The target was a heavy-metal-associated domain-containing protein from an Ignavibacteria bacterium: MTNKYKVTGMTCSHCVAMVQKTLSGIEGLESVIVTLDPPEAEIKMNHHIEISILNSILEKAGNYKLEESENSNSKECAD

The starting binder was an antibody Fv: VH: QVQLVESGGGLVKPGGSLRLSCAASGFTFSEYRMTWIRQAPGQGLEWVSYISQRGRNTYYADSVKGRFTISRDNAKNSLFLQMNSLRVEDTAVYYCARDDIVPGMDVWGQGTTVTVSS VL: DIQMTQSPSSLSASVGDRVTITCRASQSIEFFLNWYQQKPGKAPKLLIYAADKLESGVPSRFSGSGSGTDFTLTISSLQPEDFATYYCQQDTLGGIYTFGQGTRLEIK

Backbone model:
Amino acid sequence: MTNKYKVTGMTCSHCVAMVQKTLSGIEGLESVIVTLDPPEAEIKMNHHIEISILNSILEKAGNYKLEESENSNSKECAD
Amino acid sequence: QVQLVESGGGLVKPGGSLRLSCAASGFTFSEYRMTWIRQAPGQGLEWVSYISQRGRNTYYADSVKGRFTISRDNAKNSLFLQMNSLRVEDTAVYYCARDDIVPGMDVWGQGTTVTVSS
Amino acid sequence: DIQMTQSPSSLSASVGDRVTITCRASQSIEFFLNWYQQKPGKAPKLLIYAADKLESGVPSRFSGSGSGTDFTLTISSLQPEDFATYYCQQDTLGGIYTFGQGTRLEIK
């Protein structure tokens, strides 16, 4: 199951590396791809993990936050 | 109030076995990765082993691979290190540490001493 | 394997001095470097993570800097309680860690 999230608070490649490391350290996330432009995280999960849990871990890394994206899952990519 | 307490150290002859325990309290144990670090007398810190939050991933230093086994029981808030085929060079203070992904090893126990001597 | 080399191995300094300890990685670790303080007979204590971020409750006289292979821990005004051994540690490999050999700081 792959979800795409908007990421707030990233301003440079240092921020991308921090968010990438933090999310990749969570057991159950098979892959994590973080980009700065657009500021997003694409996450493949073995089982669903609530965004609030992801954010509680991410806030330890800095002033970063995931938000639900209207383009999550491939259904919305047909535009 | 966050606390880790090691136990199970002692004196053992080469070739013997010991099982170390680490009791966790004051935090949600299953949310944290766990690590064993050792320190031989008068020496620096040496990473020994790691276990992921649910125990699916384990890693070992080459010096202990095949002899030591890390495990956890999340229902009992406990971390373990089974040490087999012990050698004199395994003599050390053994620390358990909680491994918070970003801050690293932010909470450590006070250590338990293992002495391997004939 | 990523080797971590600290310099100096030991030093003596006076209360109020500015102290600098360096750490070099054998290959780039970006900024994923932690610093620990260990007092005699005690467990290590995390001071700095991600090269320059101060752990909660650590005095502001401690600071870290660097990226890539070269890192520095600085104590801006040395206090008597700062007598300890300091270790750097790479945190790049997600559960496989390497420590520097330590720097022993003695207060004159």
């Amino acid at each position: 199951m792959t979800n795409k999230y908007k990421v707030t608070g990233m301003t440079c490649s240092h921020c991308v590396a921090m968010v990438q490391k933090t999310l990749s350290g969570i057991e159950g996330l098979e892959s994590v791809i973080v980009t700065l432009d657009p500021p997003e995280a694409e996450i493949k999960m073995n089982h669903h993990i609530e965004i609030s849990i992801l954010n509680s871990i991410l806030e330890k890394a800095g002033n970063y936050k995931l938000e639900e994206s209207e383009n999550s899952n491939s259904k919305e990519c047909a535009d | 109030q966050v606390q880790l307490v090691e136990s199970g150290g002692g004196l053992v002859k080469p070739g013997g076995s010991l099982r170390l325990s680490c009791a966790a309290s004051g935090f949600t144990f299953s949310e944290y990765r766990m690590t064993w670090i050792r320190q031989a007398p008068g020496q620096g810190l040496e990473w020994v082993s790691y276990i992921s939050q649910r125990g699916r991933n384990t890693y070992y230093a080459d010096s202990v691979k095949g002899r030591f086994t890390i495990s956890r029981d999340n229902a009992k808030n406990s971390l373990f290190l089974q040490m087999n085929s012990l050698r004199v060079e395994d003599t050390a203070v053994y620390y358990c540490a909680r491994d918070d992904i970003v801050p690293g090893m932010d909470v450590w126990g006070q250590g338990t001493t293992v002495t391997v001597s004939s | 394997d990523i080797q971590m080399t600290q310099s100096p191995s030991s030093l003596s300094a006076s209360v109020g001095d500015r102290v600098t300890i360096t750490c070099r990685a054998s290959q780039s670790i970006e900024f994923f470097l932690n610093w620990y303080q260990q007092k005699p007979g005690k467990a290590p204590k995390l001071l700095i993570y991600a090269a320059d971020k101060l752990e909660s409750g650590v005095p502001s006289r401690f600071s870290g800097s660097g990226s890539g292979t070269d890192f520095t821990l600085t104590i801006s005004s040395l206090q008597p309680e700062d007598f300890a051994t300091y270790y750097c540690q790479q945190d790049t490999l997600g559960g496989i860690y390497t420590f520097g050999q330590g720097t022993r700081l003695e207060i004159k």

The site covered a helical face from target His14 to Gly25, the following loop with Ile26 and Glu27, and a second helical patch around Lys60 and Ala61. Binder residues are marked HC (heavy chain) or LC (light chain) and numbered sequentially along each chain; unmarked residues are the target's. Every structure and binding outcome here was computed, not measured.

At the start, HC CDR2 hydrogen-bonded to Glu27, while HC Ile101 and HC Val102 sat around Thr22. LC Phe31 and LC Phe32 lay along the first helix, and salt bridges joined LC Asp91 to Lys21 and HC Asp100 to Lys60. Each variant was built on and compared with the best design so far, called the reference.

For HC Ser52 to Lys with LC Phe31 to Trp, predicted binding deteriorated. The serine had hydrogen-bonded to Glu27, and the phenylalanine had covered His14, Ala17 and Met18. Either larger side chain may have crowded the interface, but the variant could not be placed reliably on the target.

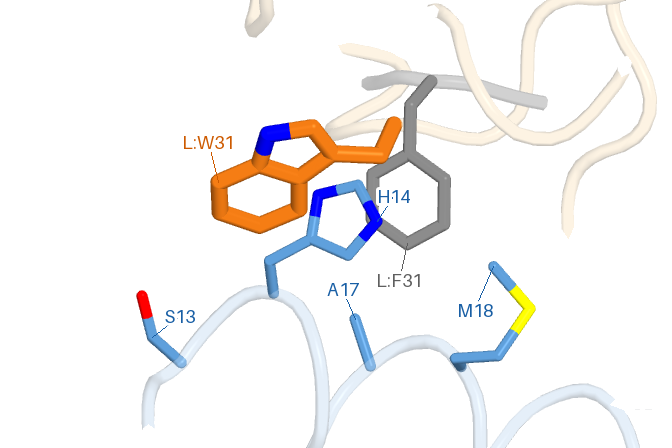
LC Phe31 to Trp near target His14, Ala17 and Met18, with the old side chain gray, the new one orange and target residues blue. These views use one predicted model apiece and draw its polar contacts as dashes; the discussion ignores those that don't recur across predictions.

HC Arg33 to His with LC Glu30 to Tyr gave far weaker modelled binding than the reference. The original residues had only grazed Gly25 and Ala17, respectively, and no dependable complex emerged, so the contacts did not explain the drop.

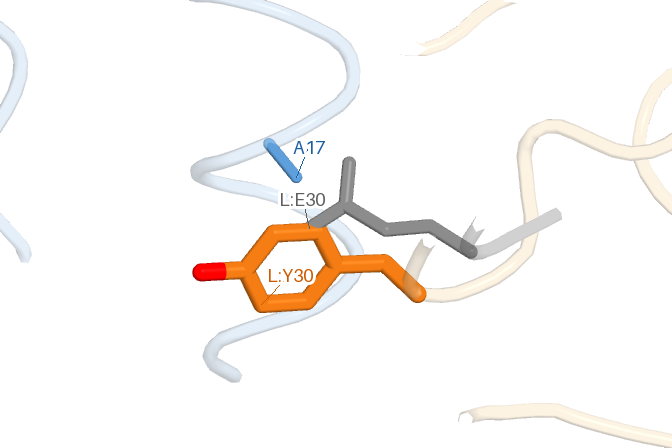
LC Glu30 to Tyr beside target Ala17.

The variant with HC Arg54 to Met and LC Phe32 to Ile was predicted to be a poorer binder. The arginine had contacted Glu27 and hydrogen-bonded to His47, and the ring had rested against Ala17 and Lys21. The new arrangement was uncertain, though a branched isoleucine may cover a helix less well than a flat ring.

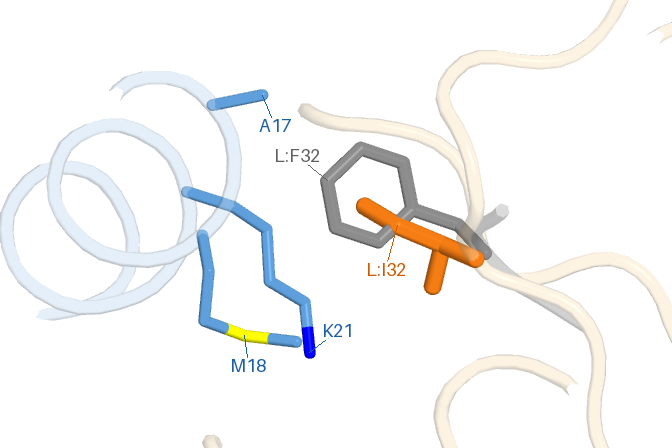
LC Phe32 to Ile with target Ala17, Met18 and Lys21.

In silico, LC Gly95 to Tyr left affinity on par with the reference. Neither residue kept steady contact with the target, so the ring apparently had nothing to grip. Elsewhere, HC Arg54 lost its bond to His47 and HC Asp100 its packing against Lys60. The edit was not kept.

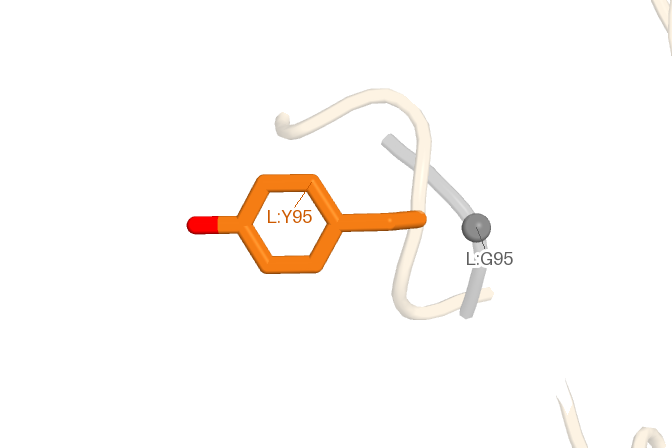
LC Gly95 to Tyr, with no target residue near enough to draw.

With LC Tyr49 to Leu, the predicted hold on the target loosened. This framework tyrosine had only brushed Lys60, and the variant had no clear binding mode. The ring may have supported neighbouring loops.

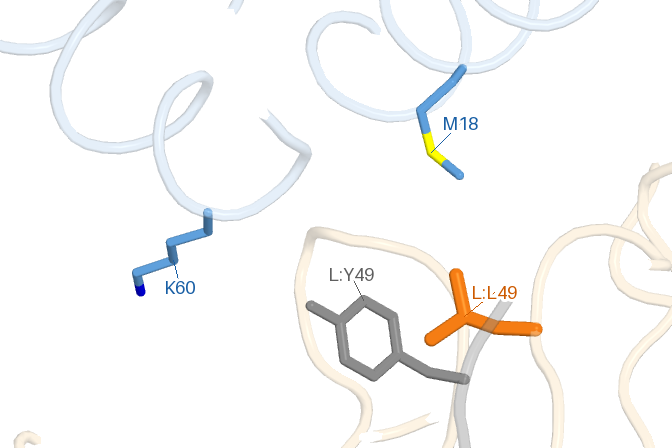
LC Tyr49 to Leu near target Met18 and Lys60.

With LC Phe32 to His in place, computed binding was far weaker, and no trustworthy pose remained. The phenylalanine had lain against Ala17 and Lys21. A smaller, more polar ring probably suited the alanine methyl and the lysine's hydrocarbon stem poorly.

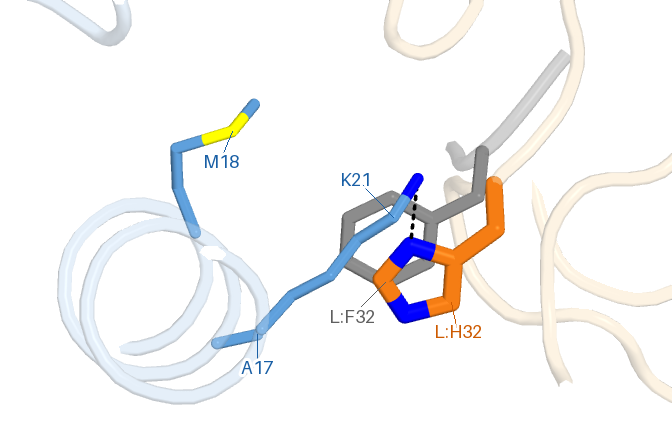
LC Phe32 to His with target Ala17, Met18 and Lys21.

For LC Tyr49 to Met, predicted binding fell and the geometry was unresolved. The tyrosine's marginal contact with Lys60 explained little, but setbacks with both leucine and methionine suggested that hydrophobicity alone could not replace it.

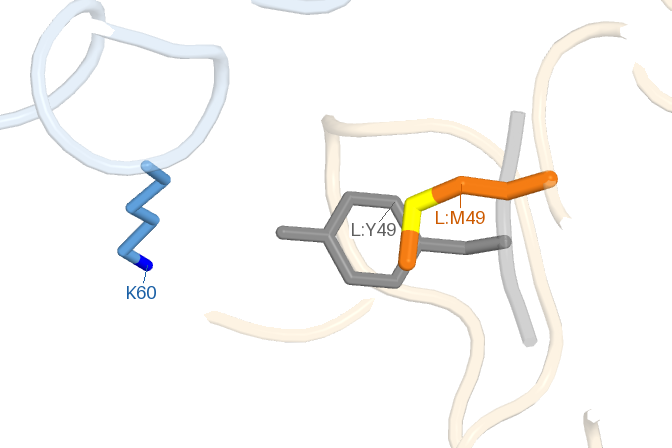
LC Tyr49 to Met beside target Lys60.

LC Gly94 to Asn gave stronger modelled binding than the reference. The glycine in this CDR3 position had made no lasting contact. Asparagine hydrogen-bonded to both the backbone and side chain of Lys21 and nestled against Lys21 and Gly25. Its short amide, able to donate and accept hydrogen bonds, apparently outweighed the loss of the bond from HC Arg54 to His47. This variant became the reference.

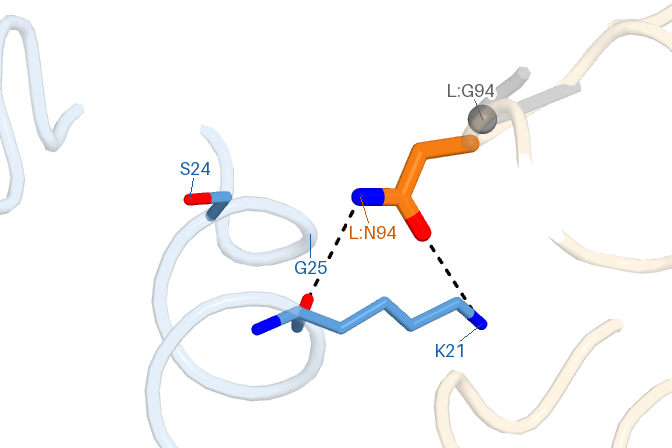
LC Gly94 to Asn with target Lys21, Ser24 and Gly25.

The variant with HC Ile101 to Thr and LC Phe32 to Tyr was predicted to be a much poorer binder. The isoleucine had fitted against Thr22, Gly25 and Ile26, with its backbone bonded to Lys21, and the phenylalanine had covered Ala17, Met18 and Lys21. No convincing complex formed, perhaps because both edits brought hydroxyls into largely nonpolar packing.

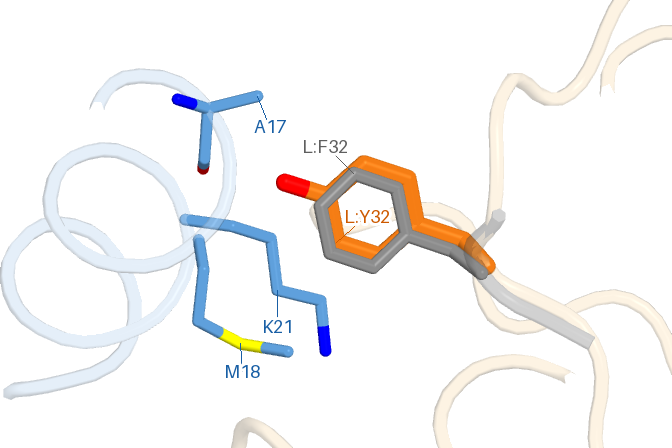
LC Phe32 to Tyr, overlaid on the earlier design's pose, with target Ala17, Met18 and Lys21.

In silico, HC Arg33 to Met with HC Ile101 to Thr sharply lowered affinity. The arginine had sat near the like charge of Lys21, but any relief from removing it was not enough, and the placement was uncertain. Both variants with threonine fared badly, which hinted at lost packing around Thr22 and Ile26, although that edit was never tested alone.

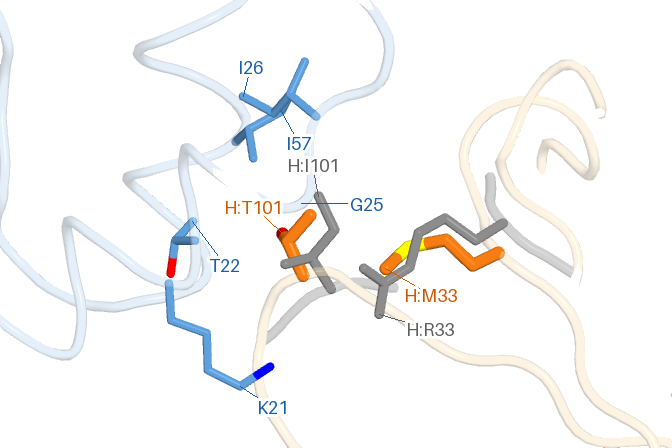
HC Ile101 to Thr and HC Arg33 to Met near target Lys21, Thr22, Gly25 and Ile26.

With HC Asp100 to Gln and LC Phe31 to Tyr, the modelled grip weakened. The aspartate's salt bridge to Lys60 disappeared, and neutral glutamine found no steady partner. Tyrosine still lay on His14 and Met18 and hydrogen-bonded to their backbones, but no longer packed against Ala17. The lost charge pair was a plausible cause, though either edit could have contributed.

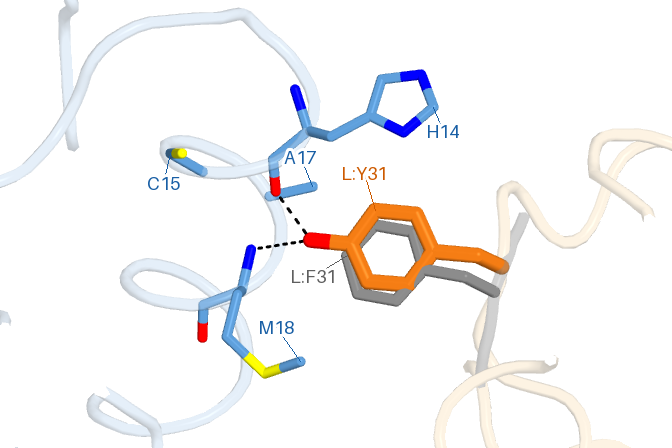
LC Phe31 to Tyr with target His14, Ala17 and Met18.

With HC Ser52 to Arg and LC Lys53 to Ser in place, expected binding was far weaker, with no reliable pose. The HC serine had bonded to and packed against Glu27, while the LC lysine had only skimmed Met18 and Ala61. Arginine complements glutamate in charge, but may have been too long for this spot.

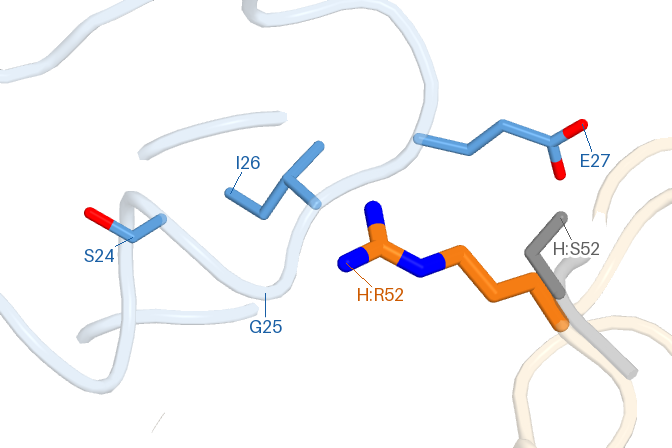
HC Ser52 to Arg beside target Ser24 through Glu27.

For HC Arg54 to Tyr with LC Asp91 to Lys, predicted binding deteriorated severely. The arginine had hydrogen-bonded to Glu27, and the aspartate had paired with Lys21. The new contacts could not be established, but facing one lysine with another would probably turn attraction into repulsion.

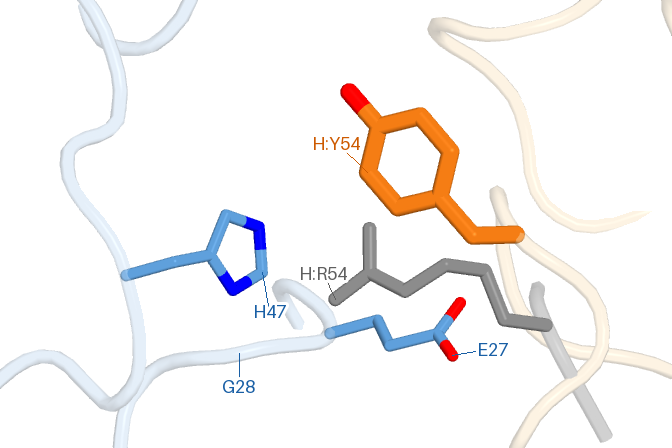
HC Arg54 to Tyr near target Glu27, Gly28 and His47.

HC Ser52 to Lys with HC Val102 to Met gave far weaker computed binding, and no well-defined complex. The serine had held Glu27, and the valine had tucked against Met18, Thr22 and Ala61. Both replacements may have overfilled snug positions. Every variant with a long basic residue at HC position 52 lost ground, though each carried a second edit.

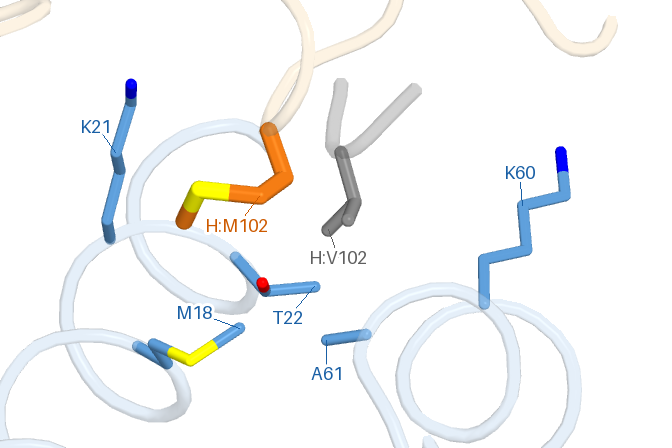
HC Val102 to Met among target Met18, Thr22, Lys60 and Ala61.

The variant with HC Arg54 to Leu and LC Glu30 to Ile was predicted to be an improved binder. Leucine gave up a bond to the backbone of Glu27, but kept the packing and its own backbone bond to that residue, so arginine seemed dispensable. The LC glutamate had grazed Ala17, and isoleucine made no steady contact. HC Val102 traded Met18 for Lys60, and HC Ile101 lost its backbone bond to Lys21. These shifts did not clearly explain the gain. Both edits entered the reference.

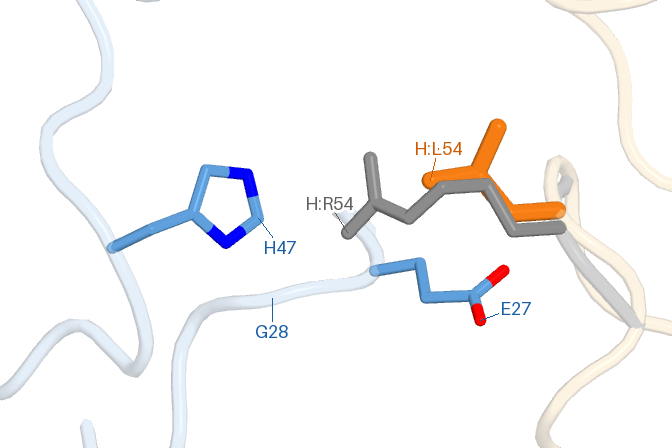
HC Arg54 to Leu near target Glu27, Gly28 and His47.

In silico, HC Tyr32 to Phe with HC Gly55 to Asn roughly matched the reference in affinity. The tyrosine, initially hydrogen-bonded to Lys60, by now only brushed it, and phenylalanine made no lasting contact. Glycine and asparagine both stayed at the fringe of Glu27. Neither edit was kept.

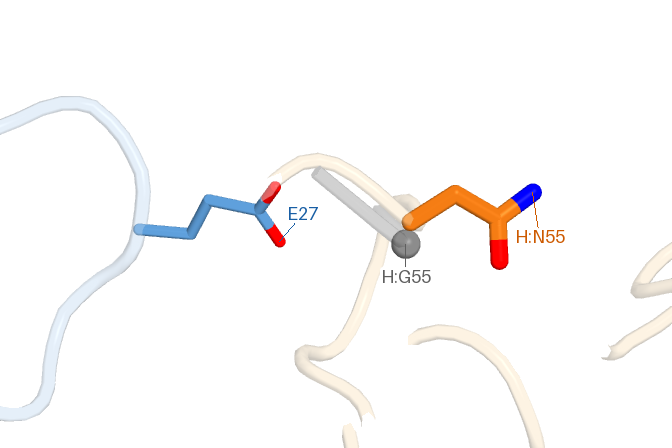
HC Gly55 to Asn beside target Glu27.

With HC Arg56 to Gly and LC Leu93 to His, the predicted hold tightened. Glycine retained the backbone hydrogen bond to Glu27 but lost the arginine's packing and salt bridge. Neither LC residue engaged the target steadily, and HC Val102 lost its packing against Thr22. The contacts did not account for the improvement, though glycine may have let the loop settle more easily around Glu27. Both edits were carried forward.

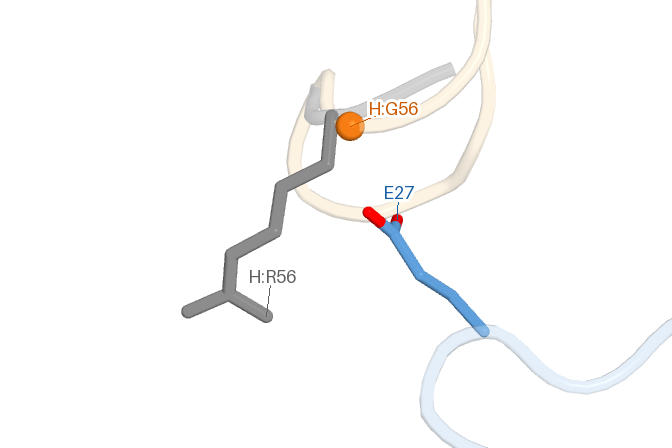
HC Arg56 to Gly beside target Glu27.

With LC Ile30 to Tyr in place, modelled binding was weaker. In the reference, the isoleucine had come to rest against Ala17. Tyrosine kept that contact, but LC Phe32 lost its packing against Met18, suggesting that the larger ring disturbed its neighbour.

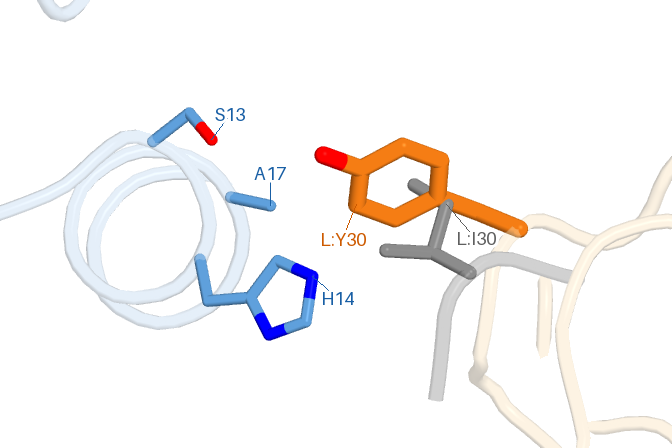
LC Ile30 to Tyr with target Ser13, His14 and Ala17.

The best design overall carried HC Arg54 to Leu, HC Arg56 to Gly, LC Glu30 to Ile, LC Leu93 to His and LC Gly94 to Asn. It was predicted to bind far better than the start, with moderate confidence in its modelled interface.

Its sequence was: VH: QVQLVESGGGLVKPGGSLRLSCAASGFTFSEYRMTWIRQAPGQGLEWVSYISQLGGNTYYADSVKGRFTISRDNAKNSLFLQMNSLRVEDTAVYYCARDDIVPGMDVWGQGTTVTVSS VL: DIQMTQSPSSLSASVGDRVTITCRASQSIIFFLNWYQQKPGKAPKLLIYAADKLESGVPSRFSGSGSGTDFTLTISSLQPEDFATYYCQQDTHNGIYTFGQGTRLEIK

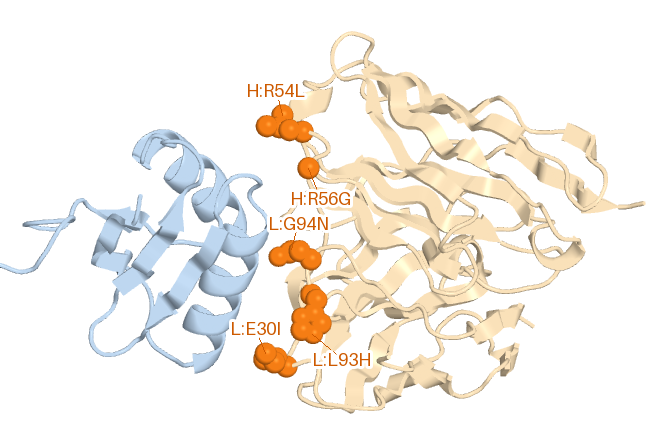
The final complex, with the target pale blue, the binder pale orange and side chains that differ from the start as orange spheres.

Overall, the predictions favored nonpolar cover for His14, Ala17 and Met18, supplied by LC Phe31 and LC Phe32 with LC Ile30 at the edge. Around Lys21 they favored an acid at LC position 91 and a short amide at LC position 94, the only edit that improved predicted binding on its own. In HC CDR3, the preferred design paired HC Asp100 with Lys60 and used the aliphatic HC Ile101 and HC Val102 against Thr22, Gly25, Ile26 and Ala61. Glu27 was held by the small HC Ser52 and the backbone of HC positions 53 to 56, with no need for a positive side chain there.

Single edits argued against histidine at LC position 32, tyrosine at LC position 30, and leucine or methionine in place of LC Tyr49. Less directly, the predictions for paired edits disfavored removing either salt-bridging aspartate, making HC Ile101 polar, or putting longer side chains at HC positions 52 and 102.